Q: The target is an archaeal DNA ligase D 3'-phosphoesterase domain-containing protein: MKSKFVIHEHFSKRKHFDFRFEVGDHLESYAIPKEFPIDSTKRLAVFVGLRPLSALTFEGIIEEGSYGAGKIVIWDSGDIEFSENTDKKKHFILYGNKIKGEFSMINFKDKNWLLSKKD

The starting binder is a nanobody, numbered sequentially along its chain: QVQLQESGGGLVQPGGSLRLSCAASGDFSSIYRVGWYRQAPGHQRELVAVKEPAFPPIYTESVKGRFTISRDNARKMVYLQMNSLKPEDTAVYYCNAETQEISEYSVDIDDYWGQGTQVTVSS

A: Every structure and outcome here is a computed prediction, with nothing measured in a lab.

Q: After F28I+F55I+Y105L, does the binder attach better than the starting design, our first reference?

A: No, it is predicted to attach less well, and no reliable complex emerges. In the reference, binder F28 grazes target G65, and Y105 rests on target K34. Binder F55, in CDR2, nestles among target R20, R51, P52, A55 and F58. Losing that ring may matter, but the changes cannot be separated.

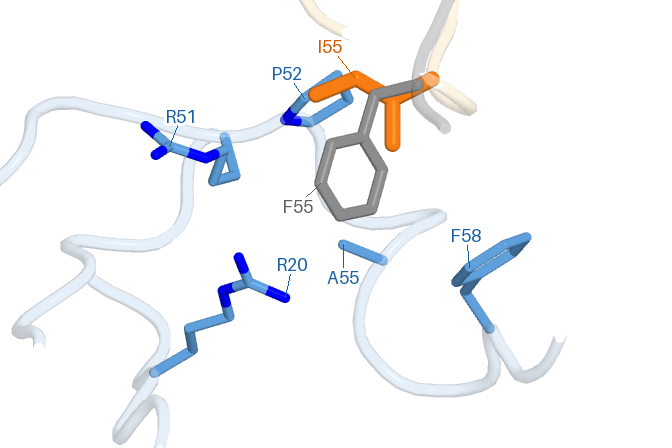
F55I beside target R20, R51, P52, A55 and F58, with the old side chain gray, the new one orange and target residues blue. Dashes in these pictures mark polar contacts in a single prediction; the discussion ignores those that don't recur across predictions.

Q: Is F28V+E104P a gain-of-affinity mutant?

A: No, predicted affinity is about unchanged. In CDR1, V28 makes no consistent contact, while in CDR3, P104 leans on target R14 instead of K34. Backbone hydrogen bonds to target Y67 shift from binder S29 and I31 to Q100. Neither replaced side chain seems essential.

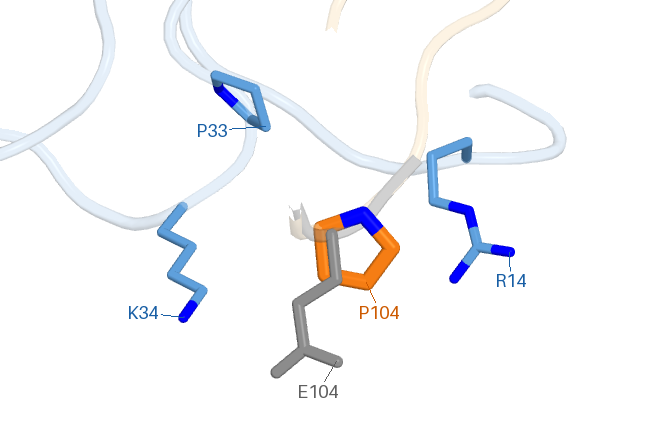
E104P with target R14, P33 and K34.

Q: Summarise the binding consequence of Q100E.

A: Essentially unaltered binding is predicted. Glutamate, similar in shape to glutamine, still lies against target Y67 and adds a hydrogen bond through its backbone. Binder I31 and I102 lose their backbone bonds to that tyrosine, perhaps offsetting the gain.

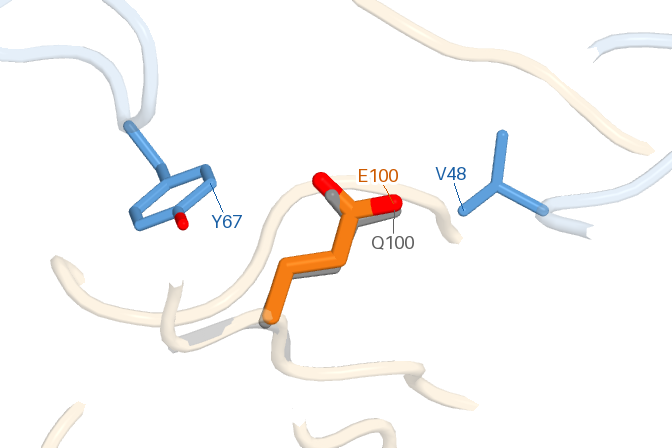
Q100E with target V48 and Y67.

Q: How does I31L+F55I alter the way the binder recognises the target?

A: Predicted recognition worsens, with no dependable placement of the binder. Binder I31 bonds to target Y67 through its backbone, which leucine could also do. Suspicion therefore falls on F55I, which trades a broad, flat ring for a smaller, branched side chain, though it is not isolated.

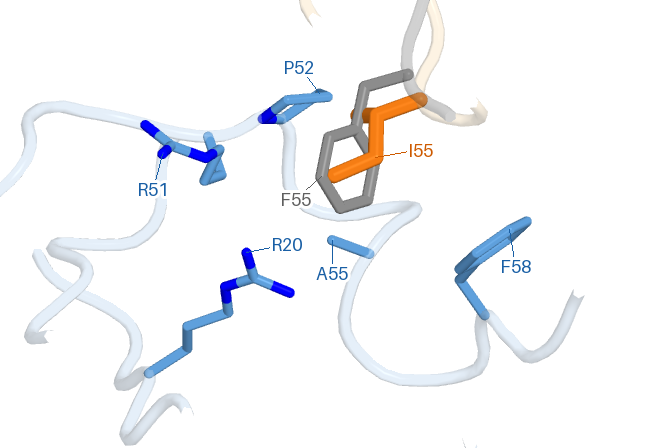
F55I with target R20, R51, P52, A55 and F58.

Q: Does the binder attach better after P53V+F55W+I102Q?

A: No, weaker attachment is expected, and the modelled complex is uncertain. In the reference, binder P53 sits against target I62, and I102 against target R14, H16, P33 and Y67. Valine frees the loop backbone, tryptophan may crowd the F55 site, and glutamine makes a nonpolar contact polar. Any could be responsible.

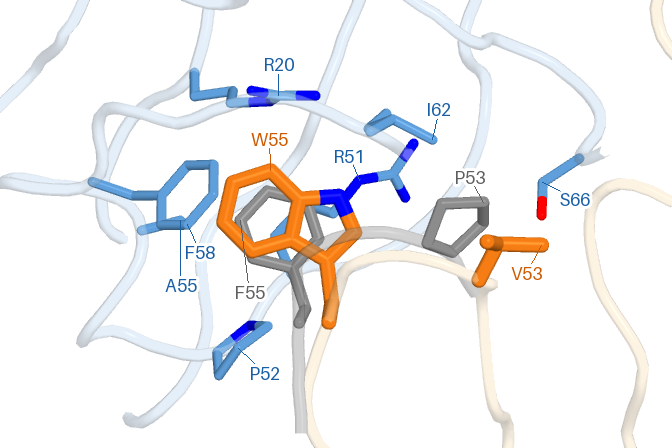
F55W and P53V with target R20, R51, P52, F58 and I62.

Q: Does R33L+F55D bring a gain in affinity?

A: No, it reduces predicted affinity and leaves no credible binding arrangement. Leucine cannot reproduce the hydrogen bond from binder R33 to the backbone of target V48. Aspartate at 55 might seem suited to the nearby target arginines, but it gives up the ring's broad packing surface.

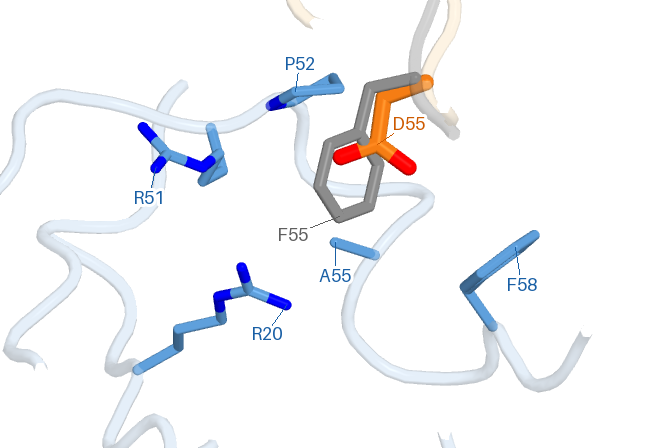
F55D with target R20, R51, P52, A55 and F58.

Q: What is the binding consequence of I102T?

A: Reduced binding is predicted, with the binder no longer reliably placed. This lone change shortens the CDR3 side chain lying against target R14, H16, P33 and Y67 and adds a hydroxyl. That patch probably needs more nonpolar bulk than threonine offers.

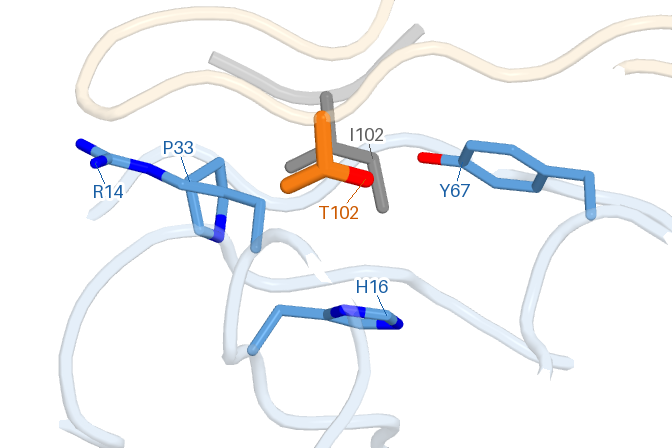
I102T with target R14, H16, P33 and Y67.

Q: How does I31T+F55Q affect recognition?

A: Recognition is predicted to worsen, again without a trustworthy complex. Threonine could in principle keep binder I31's backbone bond to target Y67, whereas flexible, polar glutamine is a poor stand-in for the F55 ring. That points to position 55 without proving it.

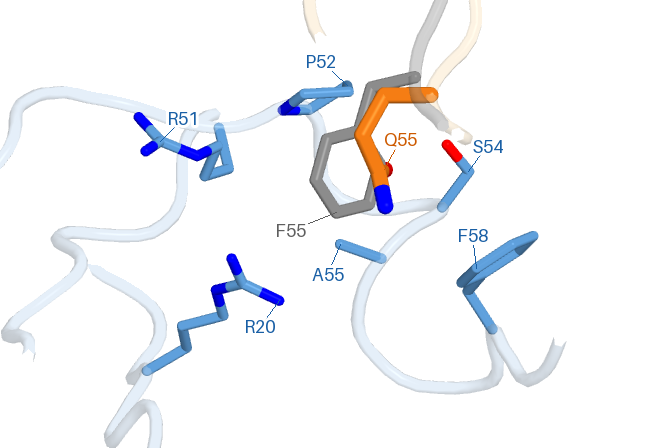
F55Q with target R20, R51, P52, S54, A55 and F58.

Q: After S29W+I102L+Y105H, does the binder attach better than before?

A: No, about as before in the prediction. Binder W29 rests on target G65 in place of serine's backbone bond to Y67, and H105 only brushes target K34 and L44. L102 keeps the packing against target R14, H16 and Y67, consistent with a need for isoleucine-sized nonpolar bulk.

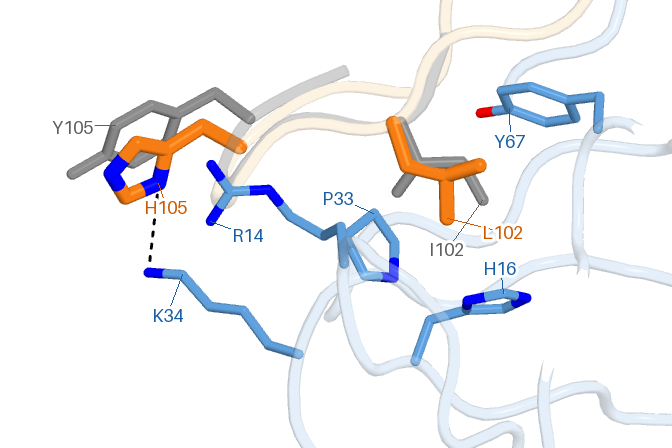
I102L and Y105H with target R14, H16, P33, K34 and Y67.

Q: Is Y32N a gain-of-affinity change?

A: Yes, predicted affinity improves, and this mutant becomes the reference. The smaller CDR1 residue still touches target Y67 but gives up tyrosine's hydrogen bond to target R51. Binder Q100 gains a backbone bond to Y67, while S29 and I31 lose theirs and R33 loses its bond to target V48. These contacts do not explain the gain, though less bulk may let the loops settle.

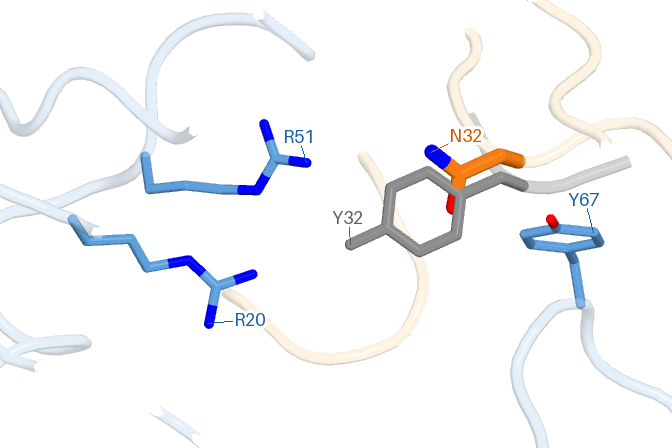
Y32N with target R20, R51 and Y67.

Q: Summarise what E52D+Y105D does to binding.

A: Enhanced binding is predicted, and both changes join N32 in the reference. Binder D52 keeps the salt bridge to target R51 with a shorter side chain. D105 turns a glancing tyrosine contact into a salt bridge with target K34, and binder R33 gains a bond to the target L50 backbone. Both acids suit their positive neighbours, so neither gets sole credit.

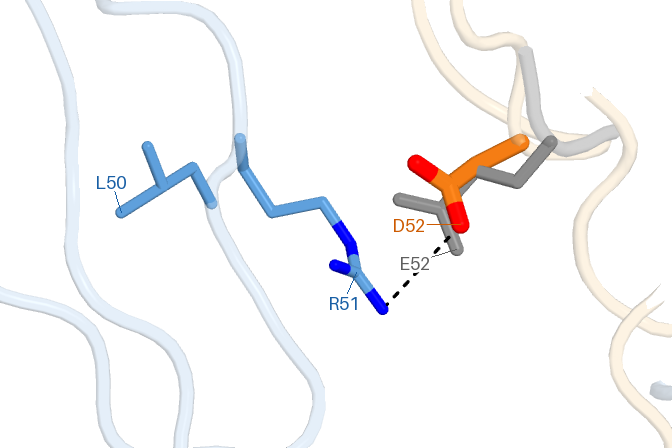
E52D with target L50 and R51.

Q: How does P53H alter recognition?

A: Predicted recognition worsens. Histidine extends proline's contact with target I62 to S66 and Y67, and binder E98 and D111 form salt bridges with target K111. However, binder R33 loses its bond to target L50. The larger ring may nudge the loops out of position despite the extra contacts.

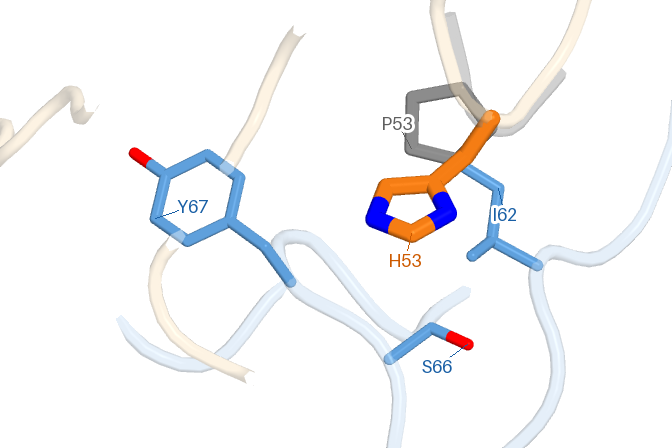
P53H with target I62, S66 and Y67.

Q: Does the binder attach better with N32W?

A: No, it is expected to attach less well. Tryptophan reaches beyond target Y67 to I62 and G68, but binder framework residue N73 loses its hydrogen bond to target S66. With asparagine beating both tyrosine and tryptophan, this position appears to prefer something small or polar.

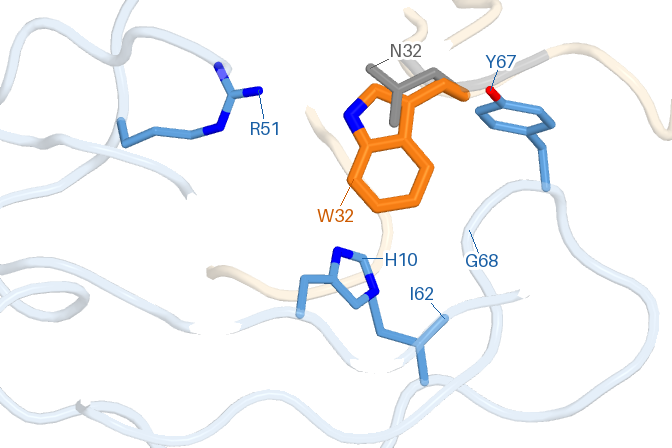
N32W with target R51, I62, Y67 and G68.

Q: Is P53R+A54G+I109V a gain-of-affinity mutant?

A: No, predicted affinity falls sharply. Binder R53 keeps contact with target I62 and bonds to the Y67 backbone, but G54 largely loses alanine's packing on target F58 and I62. In CDR3, V109 touches target K111 instead of V48. Binder R33 and N73 also lose hydrogen bonds. Thinner packing and a floppier CDR2 could both contribute.

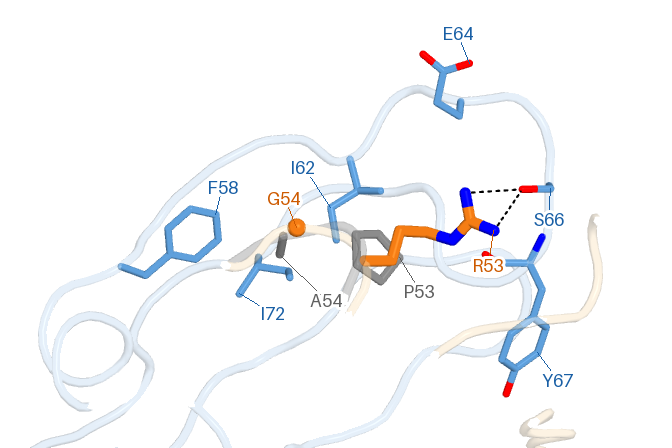
P53R and A54G with target F58, I62, S66 and Y67.

Q: What does I58V mean for binding?

A: Greatly reduced binding is predicted. Binder I58, in CDR2, lies against target H26, L50, R51 and P52. Valine, one carbon smaller, reaches only H26 and P52, so in this reference it apparently leaves a gap.

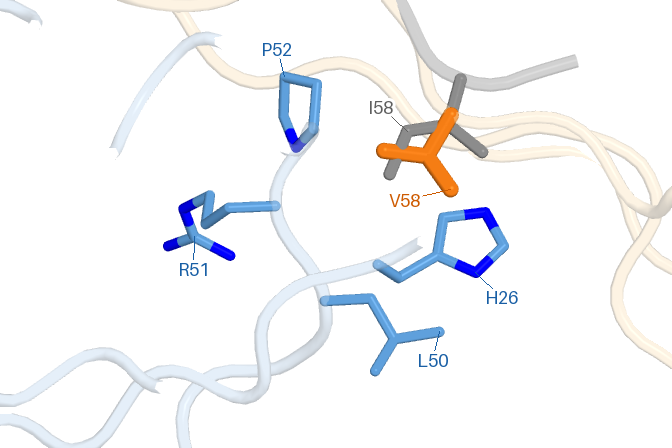
I58V with target H26, L50, R51 and P52.

Q: How does D52G+F55I+P56R change recognition?

A: Predicted recognition worsens greatly, and no convincing complex remains. Glycine removes the acid that pairs with target R51, and isoleucine removes the F55 ring. Binder P56, which only skims target P52 and S54, becomes a positive residue near an already positive patch. The blame cannot be divided.

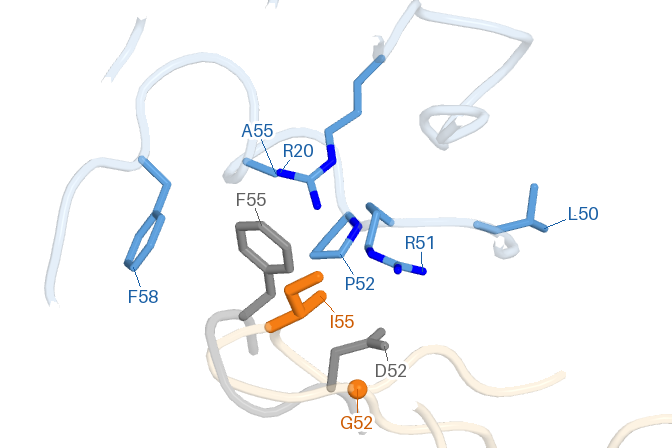
F55I and D52G with target R20, L50, R51, P52, A55 and F58.

Q: After R33N+P53N+I58V, does the binder attach better than before?

A: Yes, it is predicted to attach better, and all three changes enter the reference. Binder N33 bonds to the target V48 backbone and to R51, replacing arginine's like-charge encounter with R51. N53 touches target I62 and S66 and bonds to the Y67 backbone. Binder K64 gains a salt bridge with target D25, though A54 loses contact with target F58.

V58 now reaches target H26, L50, R51 and P52, as isoleucine did. Since I58V alone is predicted to be damaging, the asparagines plausibly reseat the binder and close the gap.

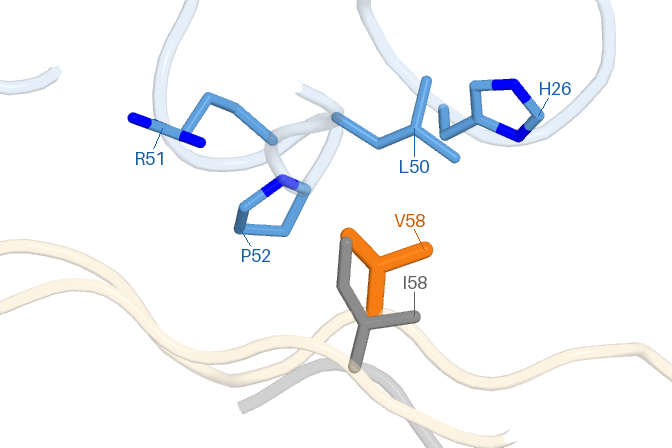
I58V with target H26, L50, R51 and P52.

Q: Does P57K+V107L give a gain in affinity?

A: No, it sharply reduces predicted affinity, and the binder's placement becomes unreliable. Binder P57 hardly meets target P52 but may hold CDR2 in shape. V107 fits against target A31, P33 and V46, where leucine may be too long. Either change could account for the loss.

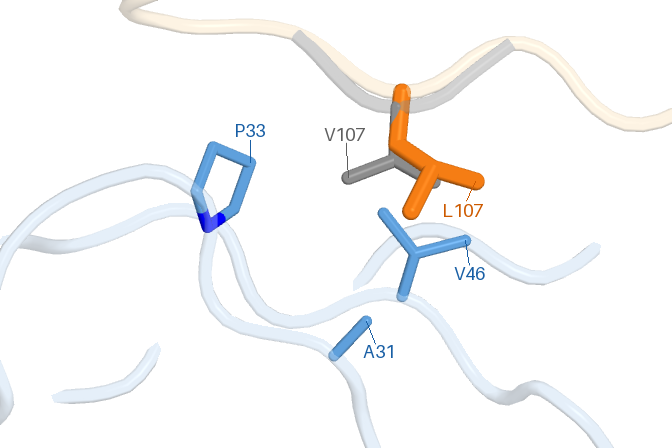
V107L with target A31, P33 and V46.

Q: Which design is best overall?

A: The one carrying Y32N+R33N+E52D+P53N+I58V+Y105D. It is predicted to bind far better than the start, with a confidently modelled interface.

Its sequence is: QVQLQESGGGLVQPGGSLRLSCAASGDFSSINNVGWYRQAPGHQRELVAVKDNAFPPVYTESVKGRFTISRDNARKMVYLQMNSLKPEDTAVYYCNAETQEISEDSVDIDDYWGQGTQVTVSS

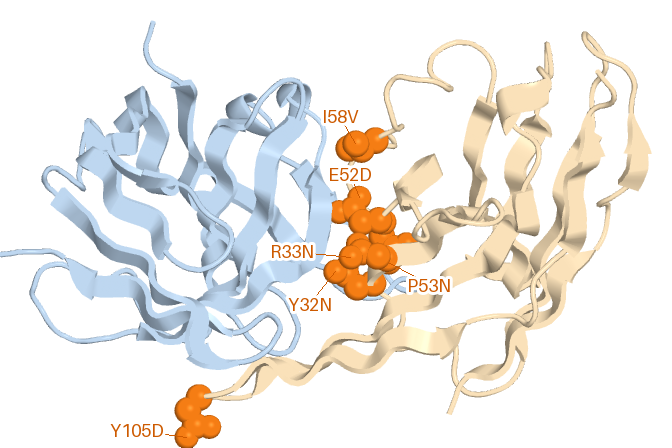
The whole final complex, with the target pale blue, the binder pale orange and side chains that differ from the start as orange spheres.

Q: What does this target want from a binder?

A: Around target R51, the predictions favor an acid at binder position 52, a neutral hydrogen-bonding residue at 33 and phenylalanine at 55. Every mutant replacing F55 fares worse, although each carries other changes. Along target I62, S66 and Y67, they favor compact asparagines at binder 32 and 53, with A54, N73 and Q100 retained.

They also favor well-fitted nonpolar side chains: isoleucine or leucine at binder 102 against target R14 and H16, and V107 and I109 against target V46 and its neighbours. Binder 58 needs to reach target L50 and R51, which valine manages only alongside N33 and N53. Binder K64 pairs with target D25, and E98 and D111 with target K111. D105 arrives with an improvement, but its salt bridge is not among the final design's contacts.

The predictions argue against large rings at binder 32, histidine at 53 and threonine at 102, and less directly against glycine at 52 or 54 and changing P57 and V107 together. Here, touching more of the target does not by itself improve predicted binding.